The target is a Dabb family protein from Microbacteriaceae.

Target sequence: MLKHIVTWKMNGETAADRAQQAGEVAAALRGMEGKIPQLKHLEVHVNELDGYDNWDVALITEFADADALAEYVVHPAHQEVVSIVKARSAGRAGVDATV

Starting nanobody, numbered sequentially along the chain: EVQLQASGGGLVQAGGSLRLSCAASGSGVSVLRMAWYRQSPGKERELVAKSLAGKTTYADSVKGRFTISNDAAKNTVDLQMNSLKPEDTAVYYCNALARSGDDWLVDYSEVWGQGTQVTVSS

A model of the two together, with the target as the first chain:
Amino acid sequence: MLKHIVTWKMNGETAADRAQQAGEVAAALRGMEGKIPQLKHLEVHVNELDGYDNWDVALITEFADADALAEYVVHPAHQEVVSIVKARSAGRAGVDATV
Amino acid sequence: EVQLQASGGGLVQAGGSLRLSCAASGSGVSVLRMAWYRQSPGKERELVAKSLAGKTTYADSVKGRFTISNDAAKNTVDLQMNSLKPEDTAVYYCNALARSGDDWLVDYSEVWGQGTQVTVSS
């Protein structure tokens, strides 16, 4: 299985704005549940601890292989989420690893 | 924003060869997948060849005749087409899952090049 792990920073000006954005992004990500056949595992977390300069949202997903990940990328349900994240993101970091 | 430019099409006799080229442009382009598709009149667009994570895949109808290759120095992917047949006549499209470096905030998206006509005469 290929793990696709992504974190984002929100772009809001205040901590309250960034918390709101994180909730919206997390909801959009969770909304992909059941819509994308290649998406074998979907796990979404909003950061809960202050003081370590943590990023705001984490996505942990699993796919059969890189071909399945590519199909997820082009899927309409994923593309809707990309639009929501793009409007709210100040940064993205990702790791892809076989487990 | 990533853009794809496809070239190298033309008219060729059956049994001949052509080399198609697809160039990805944009600031700091990162490419997950490059692919070639083709569309014959009255048919749906079909995958011809793809390169993903260093692995290549071909449609059964072109295996052994077509070769996809990368040139990292030029940010290009080529399709070498040998032993061409009239049934290879189609508009060929390059396709990528890519992002520009100026857009590090988003995931990859799908990009299509303009088609290039390949015509194989009997």

All structures and binding effects here come from computation rather than measurement.

## Round 1

What happens with glutamine in place of the binder's Leu52 (CDR2) and aspartate in place of Tyr108 (CDR3)?

Result: The pair is predicted to weaken binding. Both replacements make the surface more polar, but neither version docks reliably, so contacts cannot explain the loss. The starting nanobody remains the working design.

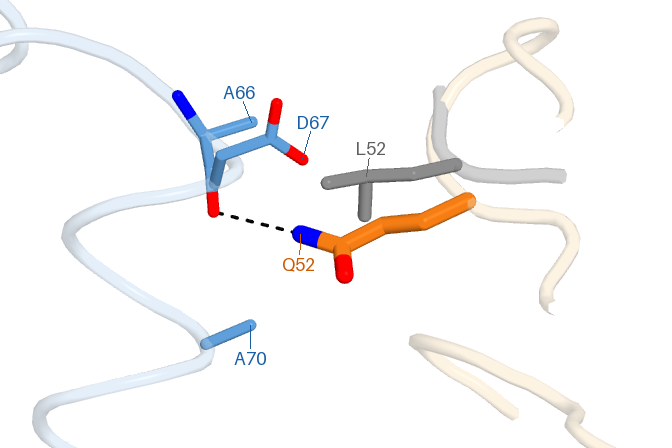
Glutamine in place of Leu52 near target Ala66, Asp67 and Ala70, with old side chains gray, new ones orange and target residues blue. These views use one predicted model apiece and draw its polar contacts as dashes; the text goes by what most predictions agree on, which may be fewer bonds.

## Round 2

How does the binder fare with aspartate in place of both Leu97 and Val106 in CDR3?

Result: Trading these hydrophobic side chains for negative charges is predicted to weaken binding. No dependable placement shows why, and the pair is dropped.

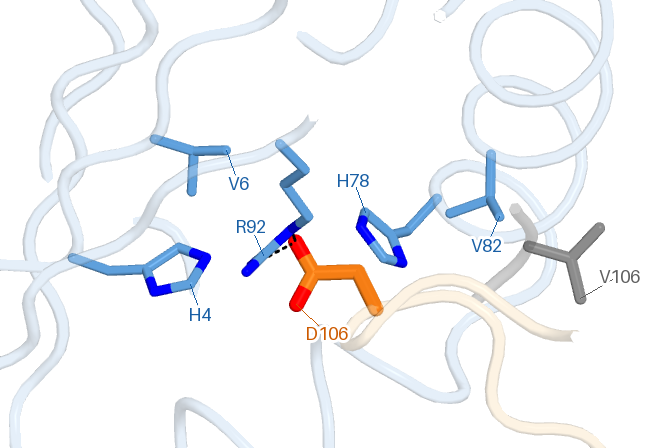
Aspartate in place of Val106 near target His78, Val82 and Arg92, with the old binder laid onto the new pose.

## Round 3

What about phenylalanine in place of the binder's Arg33 (CDR1) and leucine in place of Ala53 (CDR2)?

Result: Predicted binding weakens, and both are discarded. The added hydrophobic surface leaves the docking uncertain.

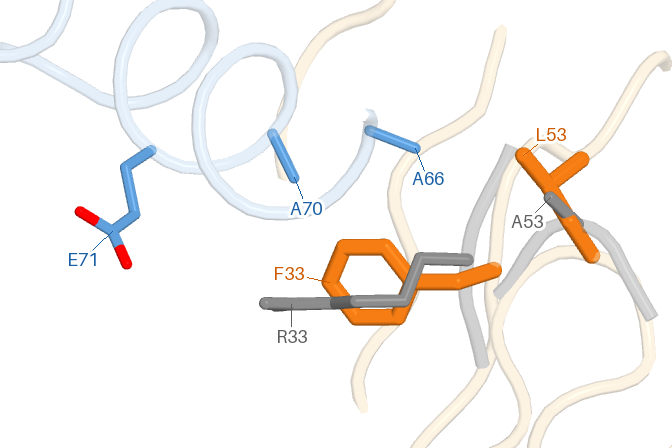
Phenylalanine in place of Arg33 and leucine in place of Ala53, with target Ala66, Ala70 and Glu71.

## Round 4

What follows from phenylalanine in place of Val106 and arginine in place of Ser109 in CDR3?

Result: Binding is predicted to stay about the same. The larger side chains establish no clear interface and are not kept.

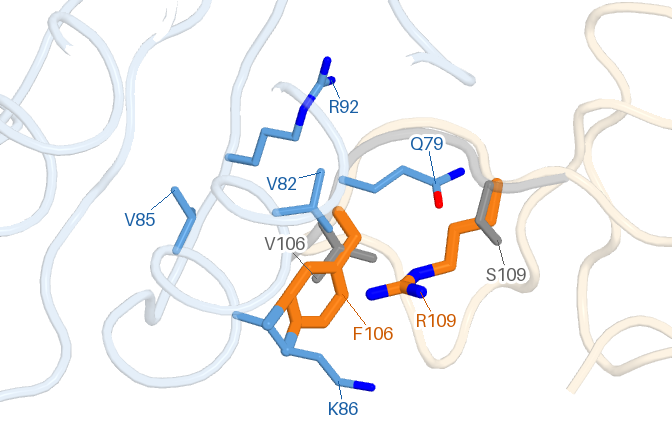
Phenylalanine in place of Val106 and arginine in place of Ser109, with target Val82, Lys86 and Arg92.

## Round 5

How does CDR3 respond to glutamine in place of Val106 and isoleucine in place of Glu110?

Result: This combination is predicted to weaken binding and is set aside. One site turns polar and the other hydrophobic, but there are no trustworthy contacts to interpret.

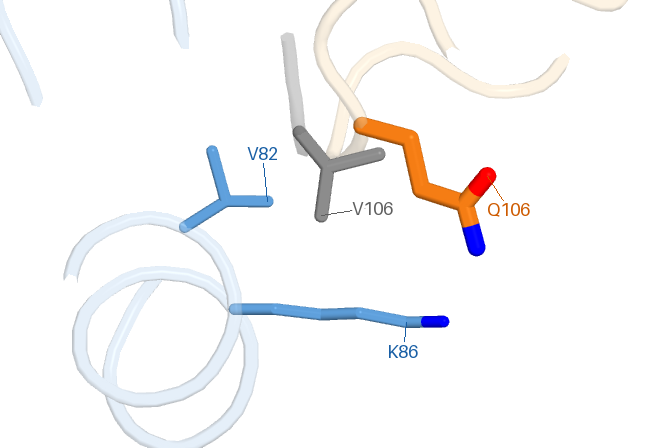
Glutamine in place of Val106, with target Val82 and Lys86.

## Round 6

What is the effect of arginine in place of the binder's Lys50 (CDR2) and leucine in place of Tyr108?

Result: Little change in binding is predicted. The first replacement preserves a positive charge and the second removes an aromatic ring. Placement stays unresolved, and neither is adopted.

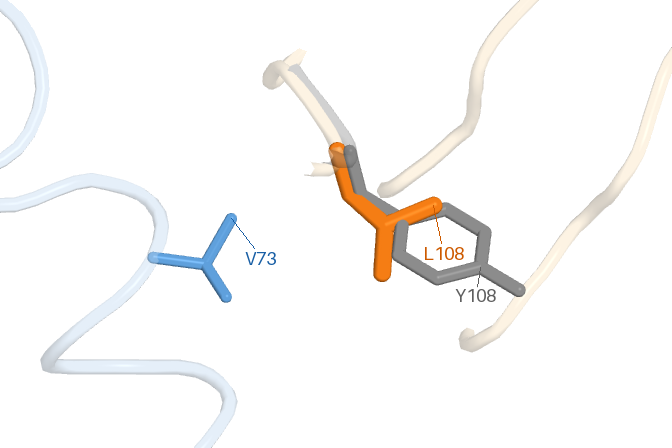
Leucine in place of Tyr108, with target Val73.

## Round 7

What if the binder has phenylalanine in place of Leu32 (CDR1), methionine in place of Val106 and aspartate in place of Glu110?

Result: Predicted binding holds roughly level. Each site keeps its hydrophobic or acidic character, and the nanobody still finds no definite site. The starting sequence stays.

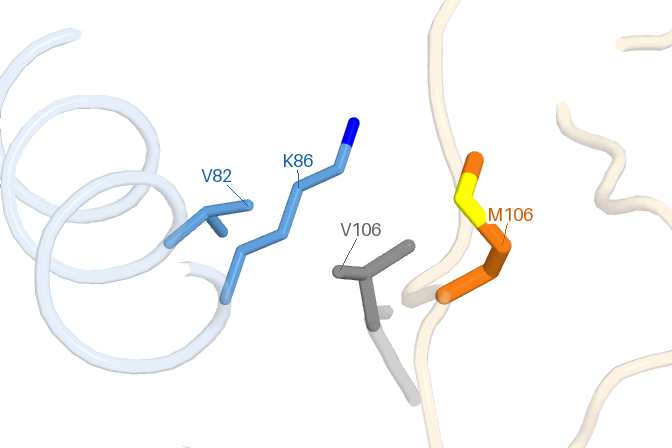
Methionine in place of Val106, with target Val82 and Lys86.

## Round 8

What comes of phenylalanine in place of the binder's Leu32, with isoleucine in place of Trp104 and aspartate in place of Leu105 in CDR3?

Result: The trio is predicted to strengthen binding and becomes the working design. A defined interface now appears. Phe32 rests against the target's helical Leu69 and Ala70, nonpolar partners that suit its ring. Ile104 forms a backbone-to-backbone hydrogen bond with target Arg92, while Asp105 lies along target Ser89, Ala90 and Gly91, with a backbone hydrogen bond to Ser89.

Phe32 produced no such interface in round 7, so the CDR3 replacements probably contribute, though none is tested alone.

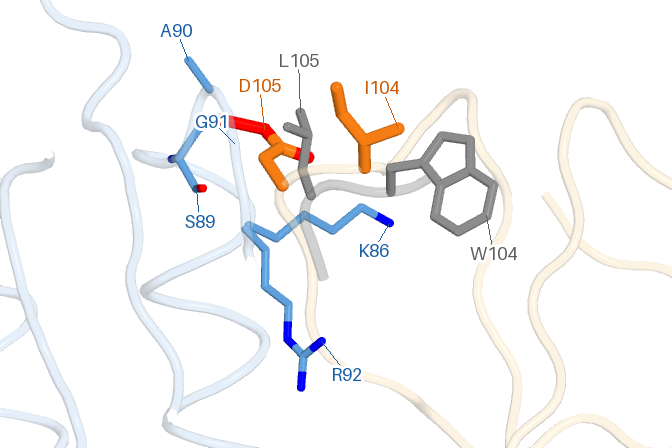
Isoleucine in place of Trp104 and aspartate in place of Leu105, with target Ser89, Ala90, Gly91 and Arg92.

## Round 9

How does tyrosine in place of each of the binder's Asp105, Asp107 and Glu110 affect binding?

Result: The replacements are predicted to weaken binding greatly and are rejected. In the working design, Asp105 lies by target Ser89, Asp107 hydrogen-bonds to target His78 and forms a salt bridge with target Arg92, and Glu110 touches target Val74. With the tyrosines, the defined interface disappears. Lost charge and added bulk are both plausible causes.

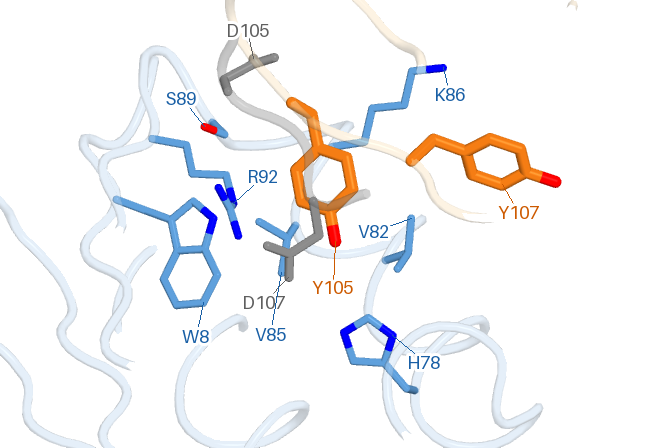
Tyrosine in place of Asp105 and Asp107, with target His78, Lys86, Ser89 and Arg92.

## Round 10

What happens with isoleucine in place of Leu97 and phenylalanine in place of Asp103 in CDR3?

Result: Binding is predicted to be essentially unchanged, so neither is carried forward. Ile97 covers the same target residues as leucine, Ala70, Val73 and Val74, suggesting that this nonpolar patch accepts either shape. Asp103 only grazes target Lys86, and Phe103 finds no lasting partner. The binder's Asp107 shifts its packing from target His78 to Val82.

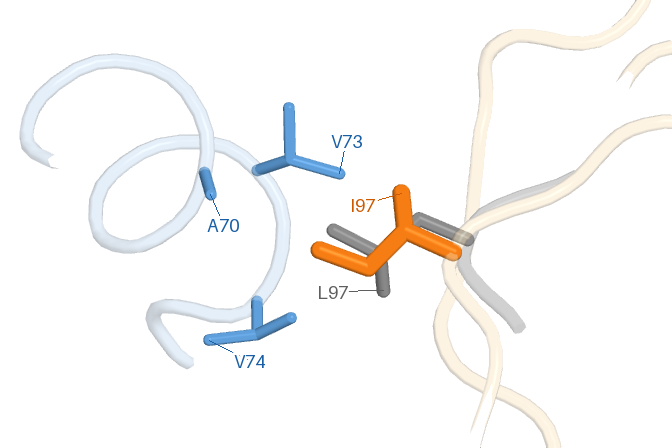
Isoleucine in place of Leu97, with target Ala70, Val73 and Val74.

## Round 11

What about lysine in place of the binder's Leu52, tryptophan in place of Ile104 and threonine in place of Asp107?

Result: Predicted binding weakens sharply, and the set is discarded. Leu52 sits against target Ala66 and Asp67, and Ile104 and Asp107 both engage target Arg92, but the variant no longer docks reliably. Threonine cannot form aspartate's salt bridge, and the restored tryptophan may crowd the loop.

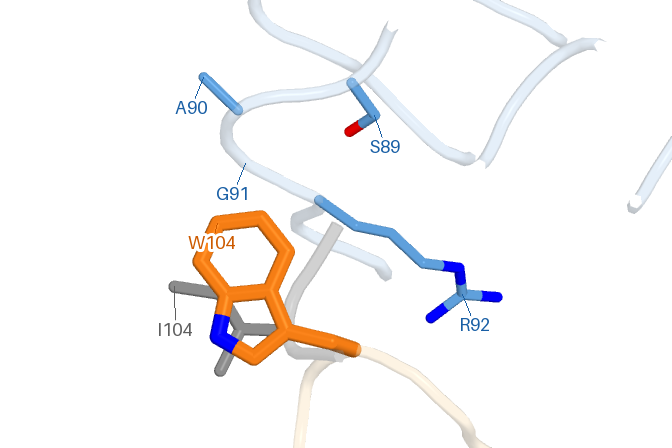
Tryptophan in place of Ile104, with target Ser89, Ala90, Gly91 and Arg92.

## Round 12

How does the binder fare with arginine in place of Leu52 and asparagine in place of Asp105?

Result: These are predicted to weaken binding and are not kept. Placement becomes uncertain, leaving no dependable contact with target Ala66 and Asp67 or the Ser89 region. Asparagine is about the size of aspartate, so charge may matter there, but losing leucine's packing could equally be responsible.

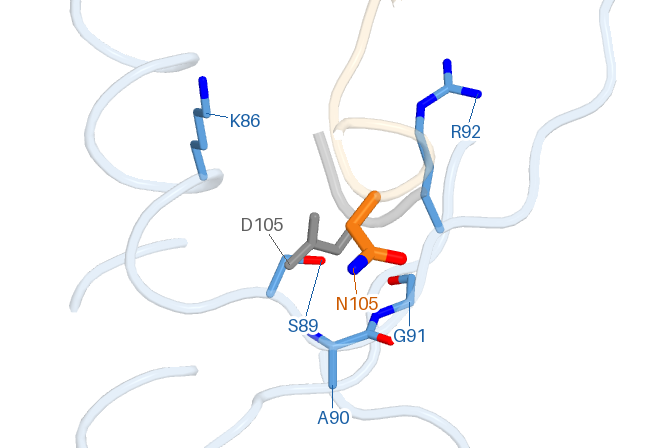
Asparagine in place of Asp105, with target Lys86, Ser89, Ala90 and Arg92.

## Round 13

What follows from isoleucine in place of Asp103 and glycine in place of Val106 in CDR3?

Result: Together they are predicted to strengthen binding, and both enter the working design. Val106 leans on target Lys86, whereas Gly106 makes a backbone hydrogen bond to target Trp8. Ile103 brushes target Ser89 and Ala90 instead of Lys86.

Neighboring binder residues adjust too. Asp105 trades its contacts with target Ser89 and Ala90 for a salt bridge to Lys86, Asp107 gains packing against target Val82, and Arg99 reaches target Arg92. Glycine's small size and flexibility may let the loop settle closer, although Ile103 could share the credit.

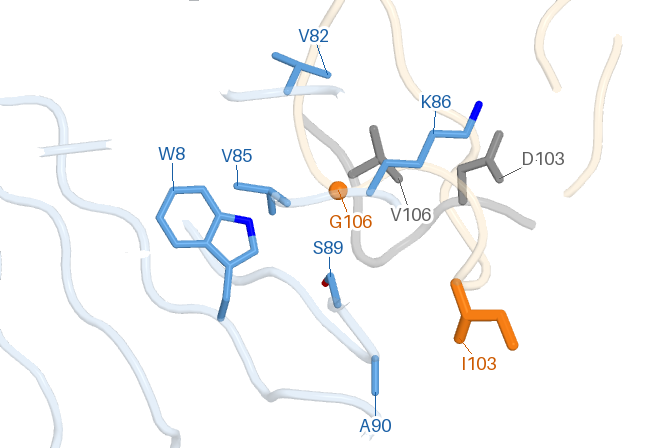
Isoleucine in place of Asp103 and glycine in place of Val106, with target Trp8, Lys86, Ser89 and Ala90.

## Round 14

What is the effect of leucine in place of the binder's Ile104 and threonine in place of Asp105?

Result: The pair is predicted to weaken binding substantially and is dropped. Ile104 by now only skims target Lys86, while Leu104 makes a backbone hydrogen bond with target Arg92. However, Thr105 contacts target Ala90 instead of forming aspartate's salt bridge to Lys86. The hydrogen bonds from binder Gly106 to target Trp8 and binder Asp107 to target His78 also vanish, suggesting a displaced loop.

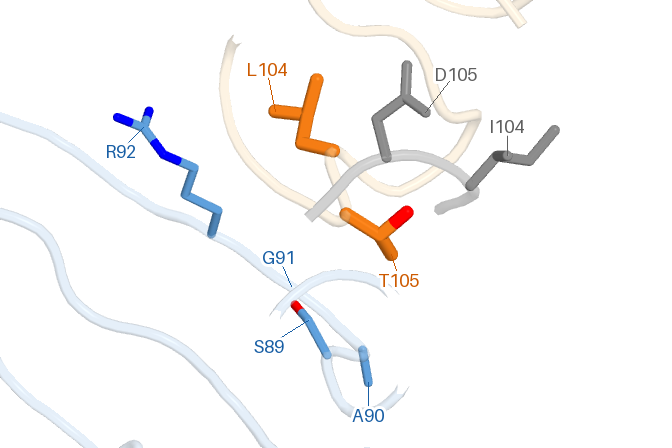
Leucine in place of Ile104 and threonine in place of Asp105, with target Ala90 and Arg92 and the old binder laid onto the new pose.

## Round 15

How does CDR3 respond to glutamine in place of Asp105 and glycine in place of Asp107?

Result: Binding is predicted to weaken markedly, so both aspartates stay. Their salt bridges to target Lys86 and Arg92 give way to glancing contacts. Glycine also forfeits Asp107's hydrogen bond to target His78 and its packing against Trp8 and Val82. A new backbone hydrogen bond between binder Tyr108 and target Gln79 apparently cannot compensate.

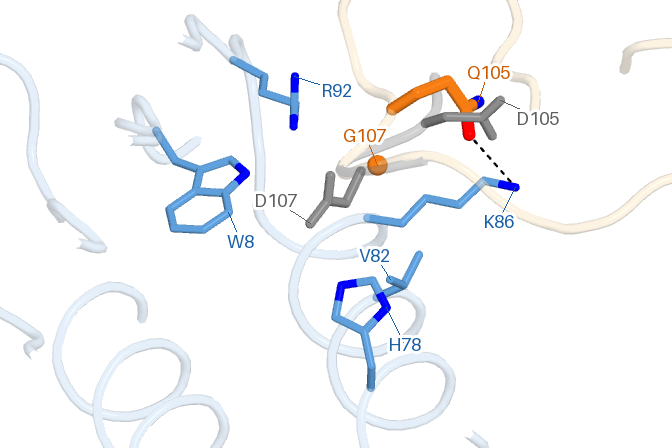
Glutamine in place of Asp105 and glycine in place of Asp107, with target His78, Lys86 and Arg92.

## Round 16

What if the binder has alanine in place of Ile103, tyrosine in place of Gly106 and glutamate in place of Asp107?

Result: This set is predicted to weaken binding severely and is rejected. Ala103 loses isoleucine's light contacts, and Tyr106 meets target Lys86 without glycine's hydrogen bond to Trp8. Glu107 keeps the salt bridge to target Arg92 but loses the His78 hydrogen bond and Trp8 packing. Preserving charge seems insufficient when the loop's fit changes.

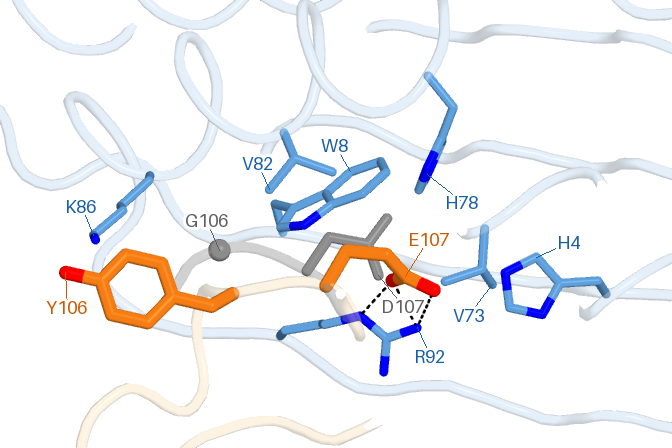
Tyrosine in place of Gly106 and glutamate in place of Asp107, with target Trp8, His78, Lys86 and Arg92.

## Round 17

What comes of histidine in place of Ser109 and glutamine in place of Glu110 in CDR3?

Result: The replacements are predicted to strengthen binding and join the working design. His109, like serine, only grazes target Val73 and Val82, and Gln110 keeps glutamate's contact with target Val74. The binder's Asp105 even loses its salt bridge to target Lys86, so contacts do not explain the gain. A neutral amide may simply suit the nonpolar valine better.

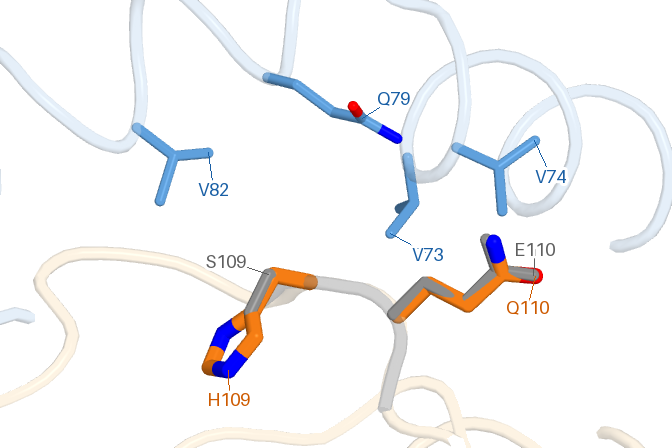
Histidine in place of Ser109 and glutamine in place of Glu110, with target Val73, Val74 and Val82.

## What the predictions favor

The best design combines the replacements from rounds 8, 13 and 17. It is predicted to bind far more strongly than the start, with a moderately confident interface.

Final sequence: EVQLQASGGGLVQAGGSLRLSCAASGSGVSVFRMAWYRQSPGKERELVAKSLAGKTTYADSVKGRFTISNDAAKNTVDLQMNSLKPEDTAVYYCNALARSGDIIDGDYHQVWGQGTQVTVSS

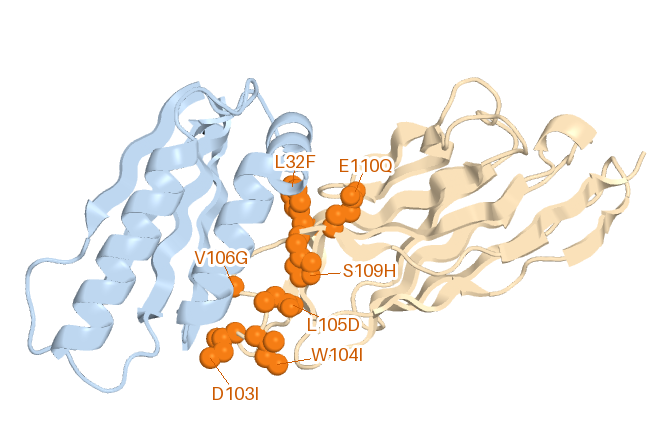
The final complex, with the target pale blue, the binder pale orange and side chains that differ from the start as orange spheres.

The predictions favor hydrophobic cover for the target's helical face: binder Phe32 on Leu69 and Ala70, Leu52 on Ala66 and Asp67, and leucine or isoleucine at 97 on Ala70, Val73 and Val74. Binder Tyr108 adds packing on Val73 and Arg92, neutral Gln110 on Val74, and Ile103 on Ala90, while positively charged Lys50 pairs with target Asp67.

In the middle of CDR3, they favor glycine at 106, whose backbone bonds to target Trp8, and a short acidic side chain at 107, where aspartate engages target Trp8, His78, Val82 and Arg92. Binder Arg99 also touches Arg92, though their like charges may be a liability.

The changes to avoid are replacing binder Asp107 or Asp105 (despite its lost salt bridge), adding bulk at 104 or 106 in the docked loop, and putting polar or charged residues at 52. Each accompanies weaker predicted binding, but always alongside other replacements, so individual blame remains an inference.